Student: A tyrosine stands out on a loop of this site, just beyond a helical histidine. It belongs to our target, a ferritin/DPS domain-containing protein from Planctomycetota: MADQPANELLNRLAGRAYRSLLQYAVECWPWTDASTAAEQQAIEQLAARQQSFVGRLVDLLAERGQTIDLGNFPDNSELHYVSVDYLVQKLIADEQNLVADLESAQGTLHGDPPAARLVSDLLAAEQANIARLKELNAKPVLIT

The starting minibinder, built from two helices, is: PSKKLREHYASLNKRIVGHLTAIMILKLSGADQSAIEAVRKELKKDLAKAAKAYKKIVAEEAQ

Predicted complex (target, then binder):
């Protein structure tokens, strides 16, 4: 008898992370000049790590014979024309919301060790992503 | 801004979301990078068109 509530939760978490602002920003990145290259490279690395964990969640669901519904990507067009600093602030907020979802899920998954392990790994990665994004946002302003 | 300009901008943003969703599905399925890059090329074209439309909307609303 399958762990249907756990599988439904895993599908929801996979879709939520898959459609995150971080994944959106990587593909819709409007910045091409050298002044933002370090931020772009950092964001691409964070997104790649997140995608790797989402892939592991999807693989687990596939092994369990579950149909996976990732849902629709949201319209983030209002963020196409903002500063890097503003985008980074929005990324932090979106990642914090994902962390809250992952923390809530841990209680439901305690009886499902493979799922709990993947969610714990993703949670740790997301906390590291938030710390890295905060470093990008905390650049000192030298005023003379 | 004119109704046609707003409808054009909205249609571009729908296409952008569609391309992005396609890219994400291709990545999940392990598709070849050439397939992903083909969709990225179309995404970038629509992003450029949307930026032009957005500038016109902002200019008209500033009047």
């Amino acid at each position: 008898m399958a762990d249907q509530p756990a599988n439904e939760l895993l599908n929801r978490l996979a879709g939520r992370a898959y459609r995150s602002l971080l994944q959106y920003a990587v593909e819709c990145w409007p910045w091409t000049d050298a002044s933002t290259a370090a931020e772009q490279q950092a964001i691409e690395q964070l997104a790649a790590r997140q995608q790797s964990f989402v892939g592991r969640l999807v693989d687990l669901l596939a092994e369990r014979g579950q149909t996976i519904d990732l849902g629709n990507f949201p319209d983030n067009s209002e963020l196409h024309y903002v500063s890097v600093d503003y985008l980074v602030q929005k990324l932090i907020a979106d990642e914090q919301n994902l962390v809250a979802d992952l923390e809530s899920a841990q209680g439901t998954l305690h009886g499902d060790p493979p799922a709990a392990r993947l969610v714990s790994d993703l949670l740790a990665a997301e906390q590291a992503n938030i710390a890295r994004l905060k470093e990008l946002n905390a650049k000192p302003v030298l005023i003379t | 801004p004119s109704k046609k300009l707003r409808e054009h901008y909205a249609s571009l943003n729908k296409r952008i979301v569609g391309h992005l969703t396609a890219i994400m599905i291709l990545k999940l399925s392990g598709a070849d990078q050439s397939a992903i890059e083909a969709v990225r090329k179309e995404l970038k074209k629509d992003l450029a068109k949307a930026a032009k439309a957005y500038k016109k909307i902002v200019a008209e609303e500033a009047q």

Tutor: That tyrosine is the target's Y81. All structures and binding effects here are predicted, not measured. Each variant is compared with the parent sequence, meaning the best design so far.

Student: Binder A50, on the second helix, only grazes target Y81. Does A50→N do anything to binding?

Tutor: Yes, it is predicted to weaken it. N50 and the neighboring A51 backbone gain hydrogen bonds to Y81, but these may not repay the cost of stripping water from polar groups.

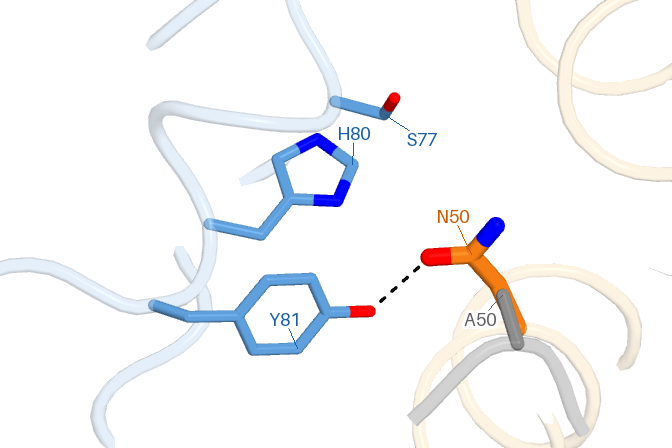
A50→N near target S77, H80 and Y81, with the old side chain gray, the new one orange and target residues blue. Only one of the repeated predictions is pictured each time, with dashes for its possible hydrogen bonds; the description keeps to bonds found in a majority of the models.

Student: On the same helix, L47 rests against target C28. Were the binder to carry L47→W, how would it fare?

Tutor: Likely worse than the parent sequence. Tryptophan keeps C28, reaches target P30 and hydrogen-bonds to target H80. The added contacts don't explain the loss, though such a large ring may fit awkwardly.

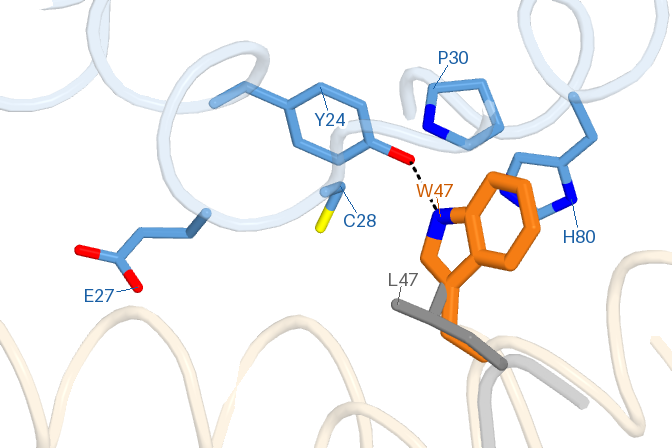
L47→W with target E27, C28, P30 and H80.

Student: V17, on the binder's first helix, leans on target F73. How would you describe the impact of V17→A?

Tutor: Negative, most likely. Alanine still touches F73, and binder T21 gains a hydrogen bond to that residue's backbone, but a lone methyl probably covers the ring less well.

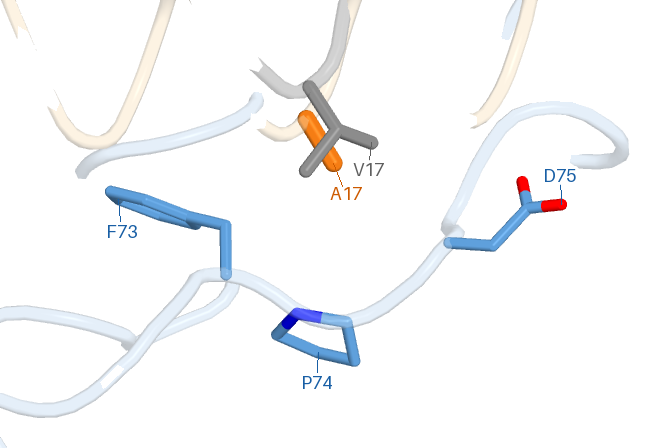
V17→A with target F73, P74 and D75.

Student: Further along, binder M24 lies against target Y18, E27 and F73, with a backbone hydrogen bond to Y18. Does M24→Y change binding?

Tutor: Yes, it is predicted to weaken it greatly, and no reliable bound arrangement emerges. A rigid ring may not fit where flexible methionine does.

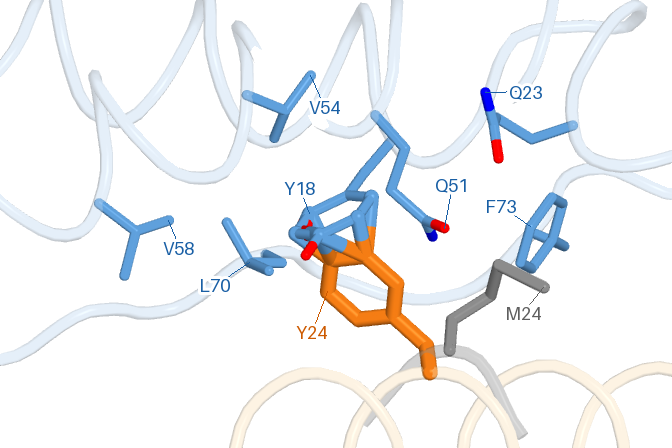
M24→Y with target Y18, L70 and F73.

Student: Y9, early in the binder's first helix, just brushes target S77 and Y81. How would Y9→L fare?

Tutor: Likely far worse than the parent sequence. Leucine makes no lasting target contact, but losing such a light touch hardly explains so large a drop.

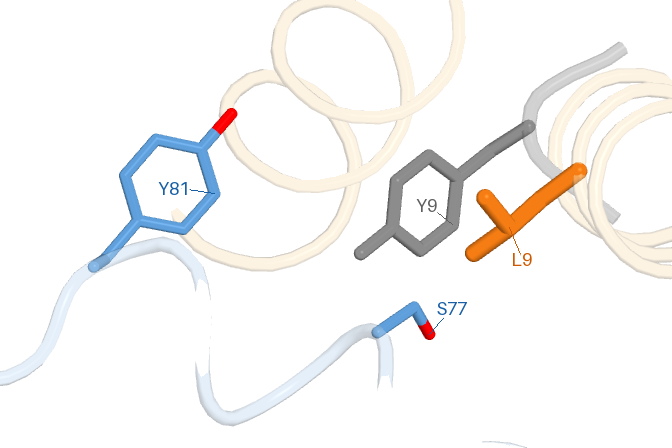
Y9→L with target S77 and Y81.

Student: Take the binder's second helix again, where A50 grazes target Y81 and A53 has no steady contact. What is the impact of A50→N with A53→E?

Tutor: Positive, most likely, and both enter the parent sequence. N50 makes a backbone hydrogen bond to Y81. Binder H8 also bonds to Y81 and Y9 settles against target S77, while V17 and M24 lose target F73. Since A50→N alone ranks lower, E53 makes the difference in this pairing, presumably indirectly, as it stays off the target.

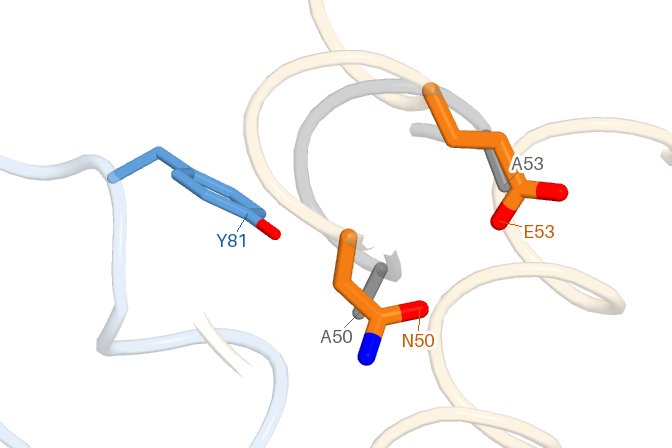
A50→N and A53→E with target Y81.

Student: Binder K27, on the first helix, now only skims target Y18, E27 and Q51. Does K27→Q affect binding?

Tutor: Yes, it is predicted to strengthen it, so the edit stays. Glutamine hydrogen-bonds to Y18, and binder M24 regains target F73. A neutral amide may suit this spot better than a long, loosely engaged charge.

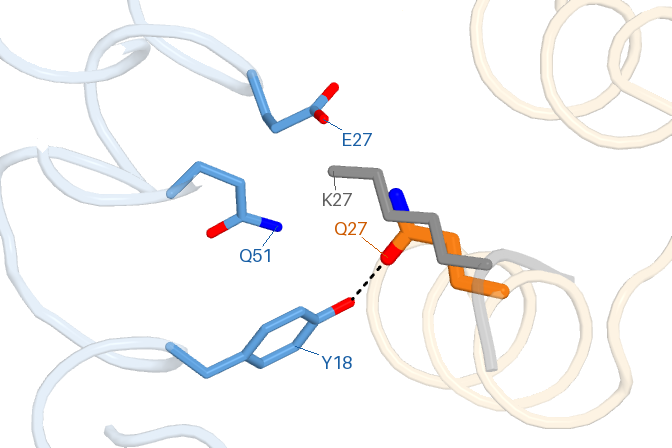
K27→Q with target Y18, E27 and Q51.

Student: On the binder's second helix, L43 touches target E27 and Y54 touches target Y81. How would L43→T with Y54→D fare?

Tutor: Likely far worse than the parent sequence. Threonine scarcely reaches E27, aspartate loses Y81, and binder H8 loses its bond to Y81. Both edits shrink the contact surface, so either could be responsible.

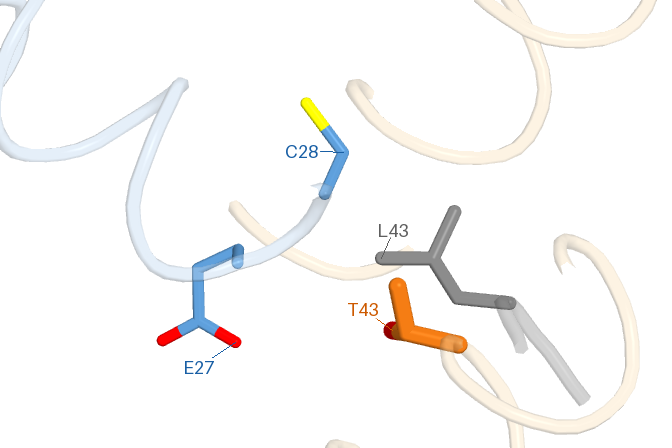
L43→T with target E27 and C28.

Student: Binder S11, on the first helix, has no steady contact, while M24 nestles among target Y18, L70 and F73. What is the impact of S11→D with M24→Q?

Tutor: Strongly negative, most likely. D11 stays off the target. Q24 hydrogen-bonds to target R19 and the Y18 backbone and keeps F73, but loses L70. An amide may be poorly suited to this oily patch, though D11 could share the blame.

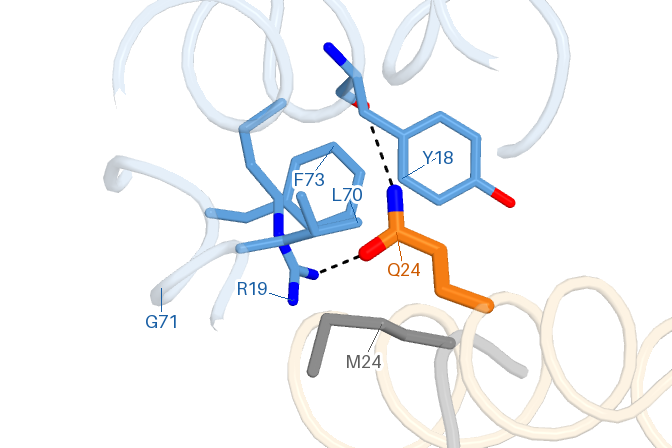
M24→Q with target Y18, R19, L70 and F73.

Student: Binder A22, on the first helix, makes no lasting contact, and L43 touches target E27. Does A22→T with L43→Y do anything?

Tutor: Yes, the pair is predicted to strengthen binding and joins the parent sequence. Y43 lies against target C28 and hydrogen-bonds to its backbone, while binder H19 gains a bond to E27. Tyrosine's reach and hydroxyl offer a plausible reason, but T22, though off the target, may contribute.

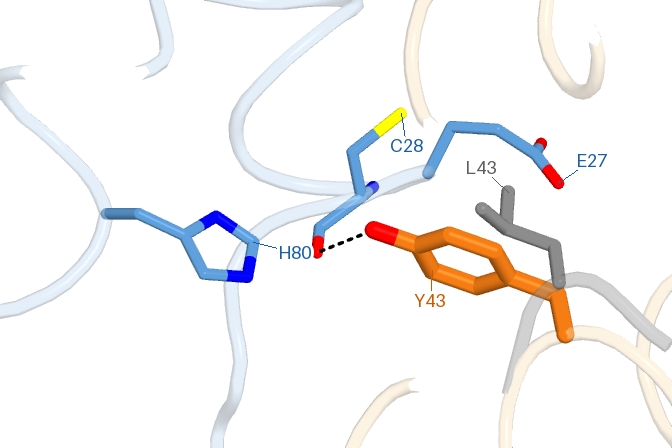
L43→Y with target E27, C28 and H80.

Student: L12, on the binder's first helix, meets target S77, H80 and Y81, and Y54 also meets Y81. How would L12→I with Y54→S fare?

Tutor: Likely far worse than the parent sequence. The binder shifts position, isoleucine only brushes H80, and both S54 and binder H8 are out of contact with Y81. This again suggests that Y81 needs covering, although the edits can't be separated.

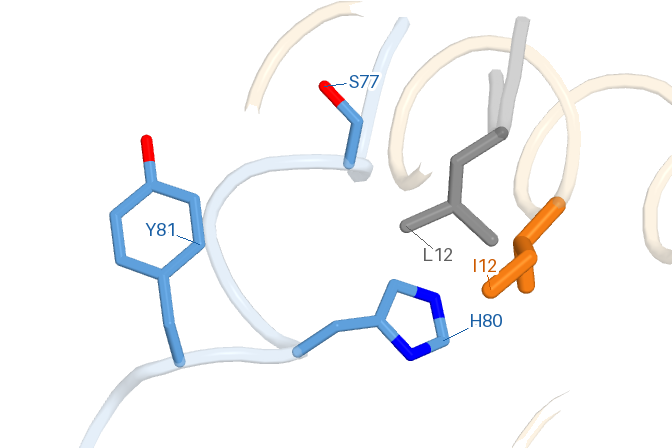
L12→I with target S77, H80 and Y81.

Student: P1, at the binder's tip, has no steady contact, and Y43 holds target C28 and its backbone. What is the impact of P1→M with Y43→L?

Tutor: Strongly negative, most likely. M1 stays off the target. Leucine touches C28 but cannot make tyrosine's hydrogen bond, and binder H8 loses target Y81. That fits a role for the hydroxyl without isolating it.

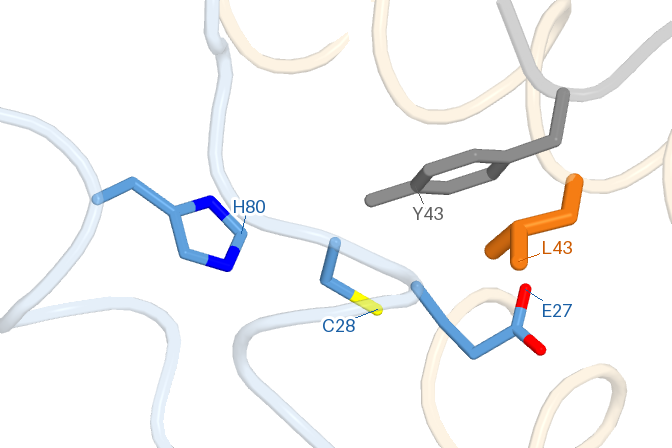
Y43→L with target E27, C28 and H80.

Student: On the binder's first helix, H8 touches and hydrogen-bonds to target Y81, while Q27 bonds to target Y18 and Q51. Does H8→I with Q27→Y alter binding?

Tutor: Yes, it is predicted to weaken it. I8 loses the target, and Y27 rests on Y18 without glutamine's bonds. Binder I16 also slips off target S77 and H80. The loss could come from either end of the helix.

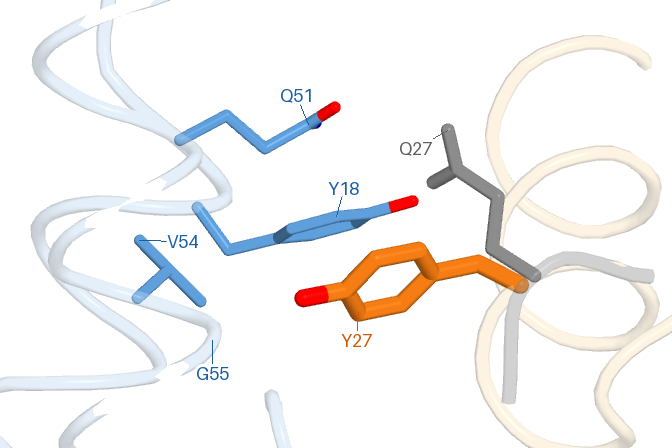
Q27→Y with target Y18 and Q51.

Student: Binder N13, on the first helix, touches target D75, and R40, on the second, lies along target E27 in a salt bridge. How would N13→E with R40→K fare?

Tutor: Likely worse than the parent sequence. E13 puts a negative charge beside D75. Lysine keeps the salt bridge but not arginine's snug contact, and binder H19 loses E27. Repulsion and a looser hold are both plausible causes.

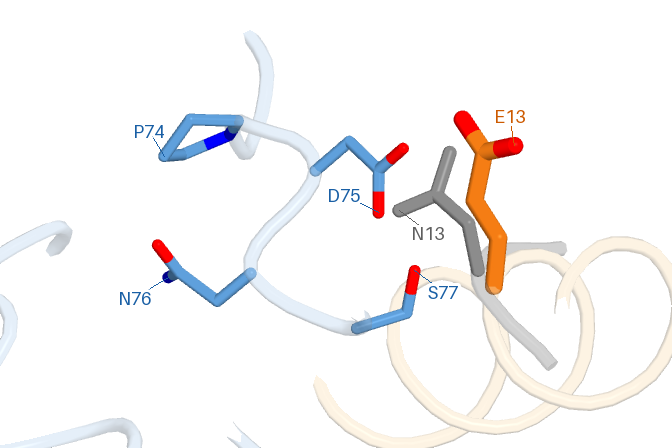
N13→E with target P74, D75, N76 and S77.

Student: Binder H8 bonds to target Y81, and M24 sits among target Y18, L70 and F73. What is the impact of H8→F with M24→L?

Tutor: Negligible, most likely, so the parent sequence stands. F8 touches Y81 without a hydrogen bond, and L24 keeps only Y18. A ring at 8 and a medium nonpolar chain at 24 may suffice, unless the edits offset each other.

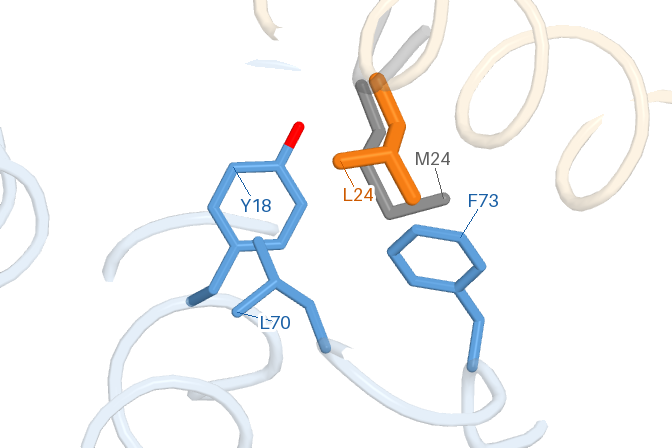
M24→L with target Y18, L70 and F73.

Student: In the middle of the binder's first helix, I16 touches target Y24, C28, S77 and H80, and L20 touches target E27, C28 and F73. Does I16→F with L20→K affect binding?

Tutor: Yes, it is predicted to weaken it greatly. F16 trades S77 and H80 for E27 and F73, while K20 keeps F73 and turns to target Y18. Binder V17 and M24 lose F73. Extra bulk, a charge among nonpolar contacts, or both may disrupt the center of the interface.

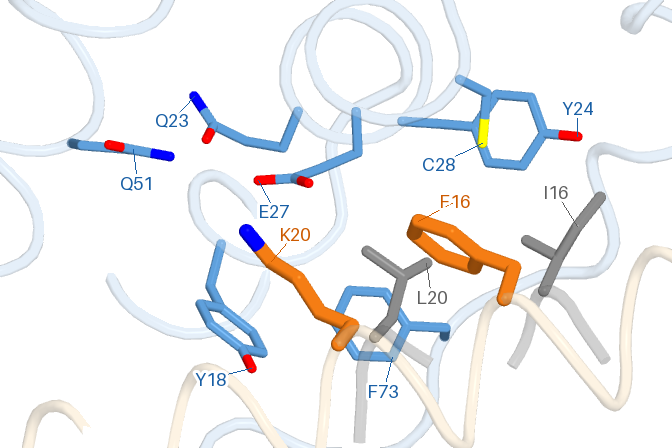
I16→F and L20→K with target Y18, Y24, E27, C28 and F73.

Student: Which design comes out best overall?

Tutor: The one carrying A22→T, K27→Q, L43→Y, A50→N and A53→E. It is predicted to bind far better than the start, with a confidently modelled interface: PSKKLREHYASLNKRIVGHLTTIMILQLSGADQSAIEAVRKEYKKDLAKNAKEYKKIVAEEAQ

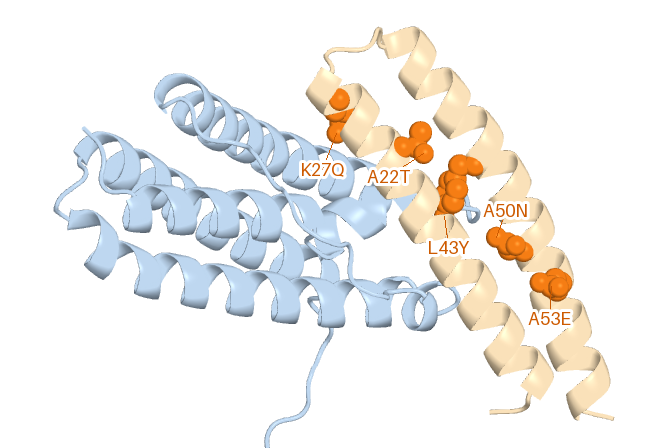
The whole final complex, with the target pale blue, the binder pale orange and side chains that differ from the start as orange spheres.

Student: So what does this target want from a binder?

Tutor: The predictions favor a nonpolar strip of binder I16, V17, L20 and M24 across target Y24, C28, F73 and Y18, with leucine a possible alternative at 24. Around target Y81, they favor rings at binder positions 8, 9 and 54, leucine at 12, and N50 when accompanied by E53.

Among polar contacts, they favor binder Q27 for target Y18 and Q51, binder R40 and H19 for target E27, and binder Y43 for the target's C28 backbone.

On the binder, they disfavor tyrosine at 24, tryptophan at 47, alanine at 17 and leucine at 9. Paired edits argue more tentatively against polar or charged groups in the nonpolar strip, small residues at 54 and an acid beside target D75. Extra hydrogen bonds alone are no guarantee of better predicted binding.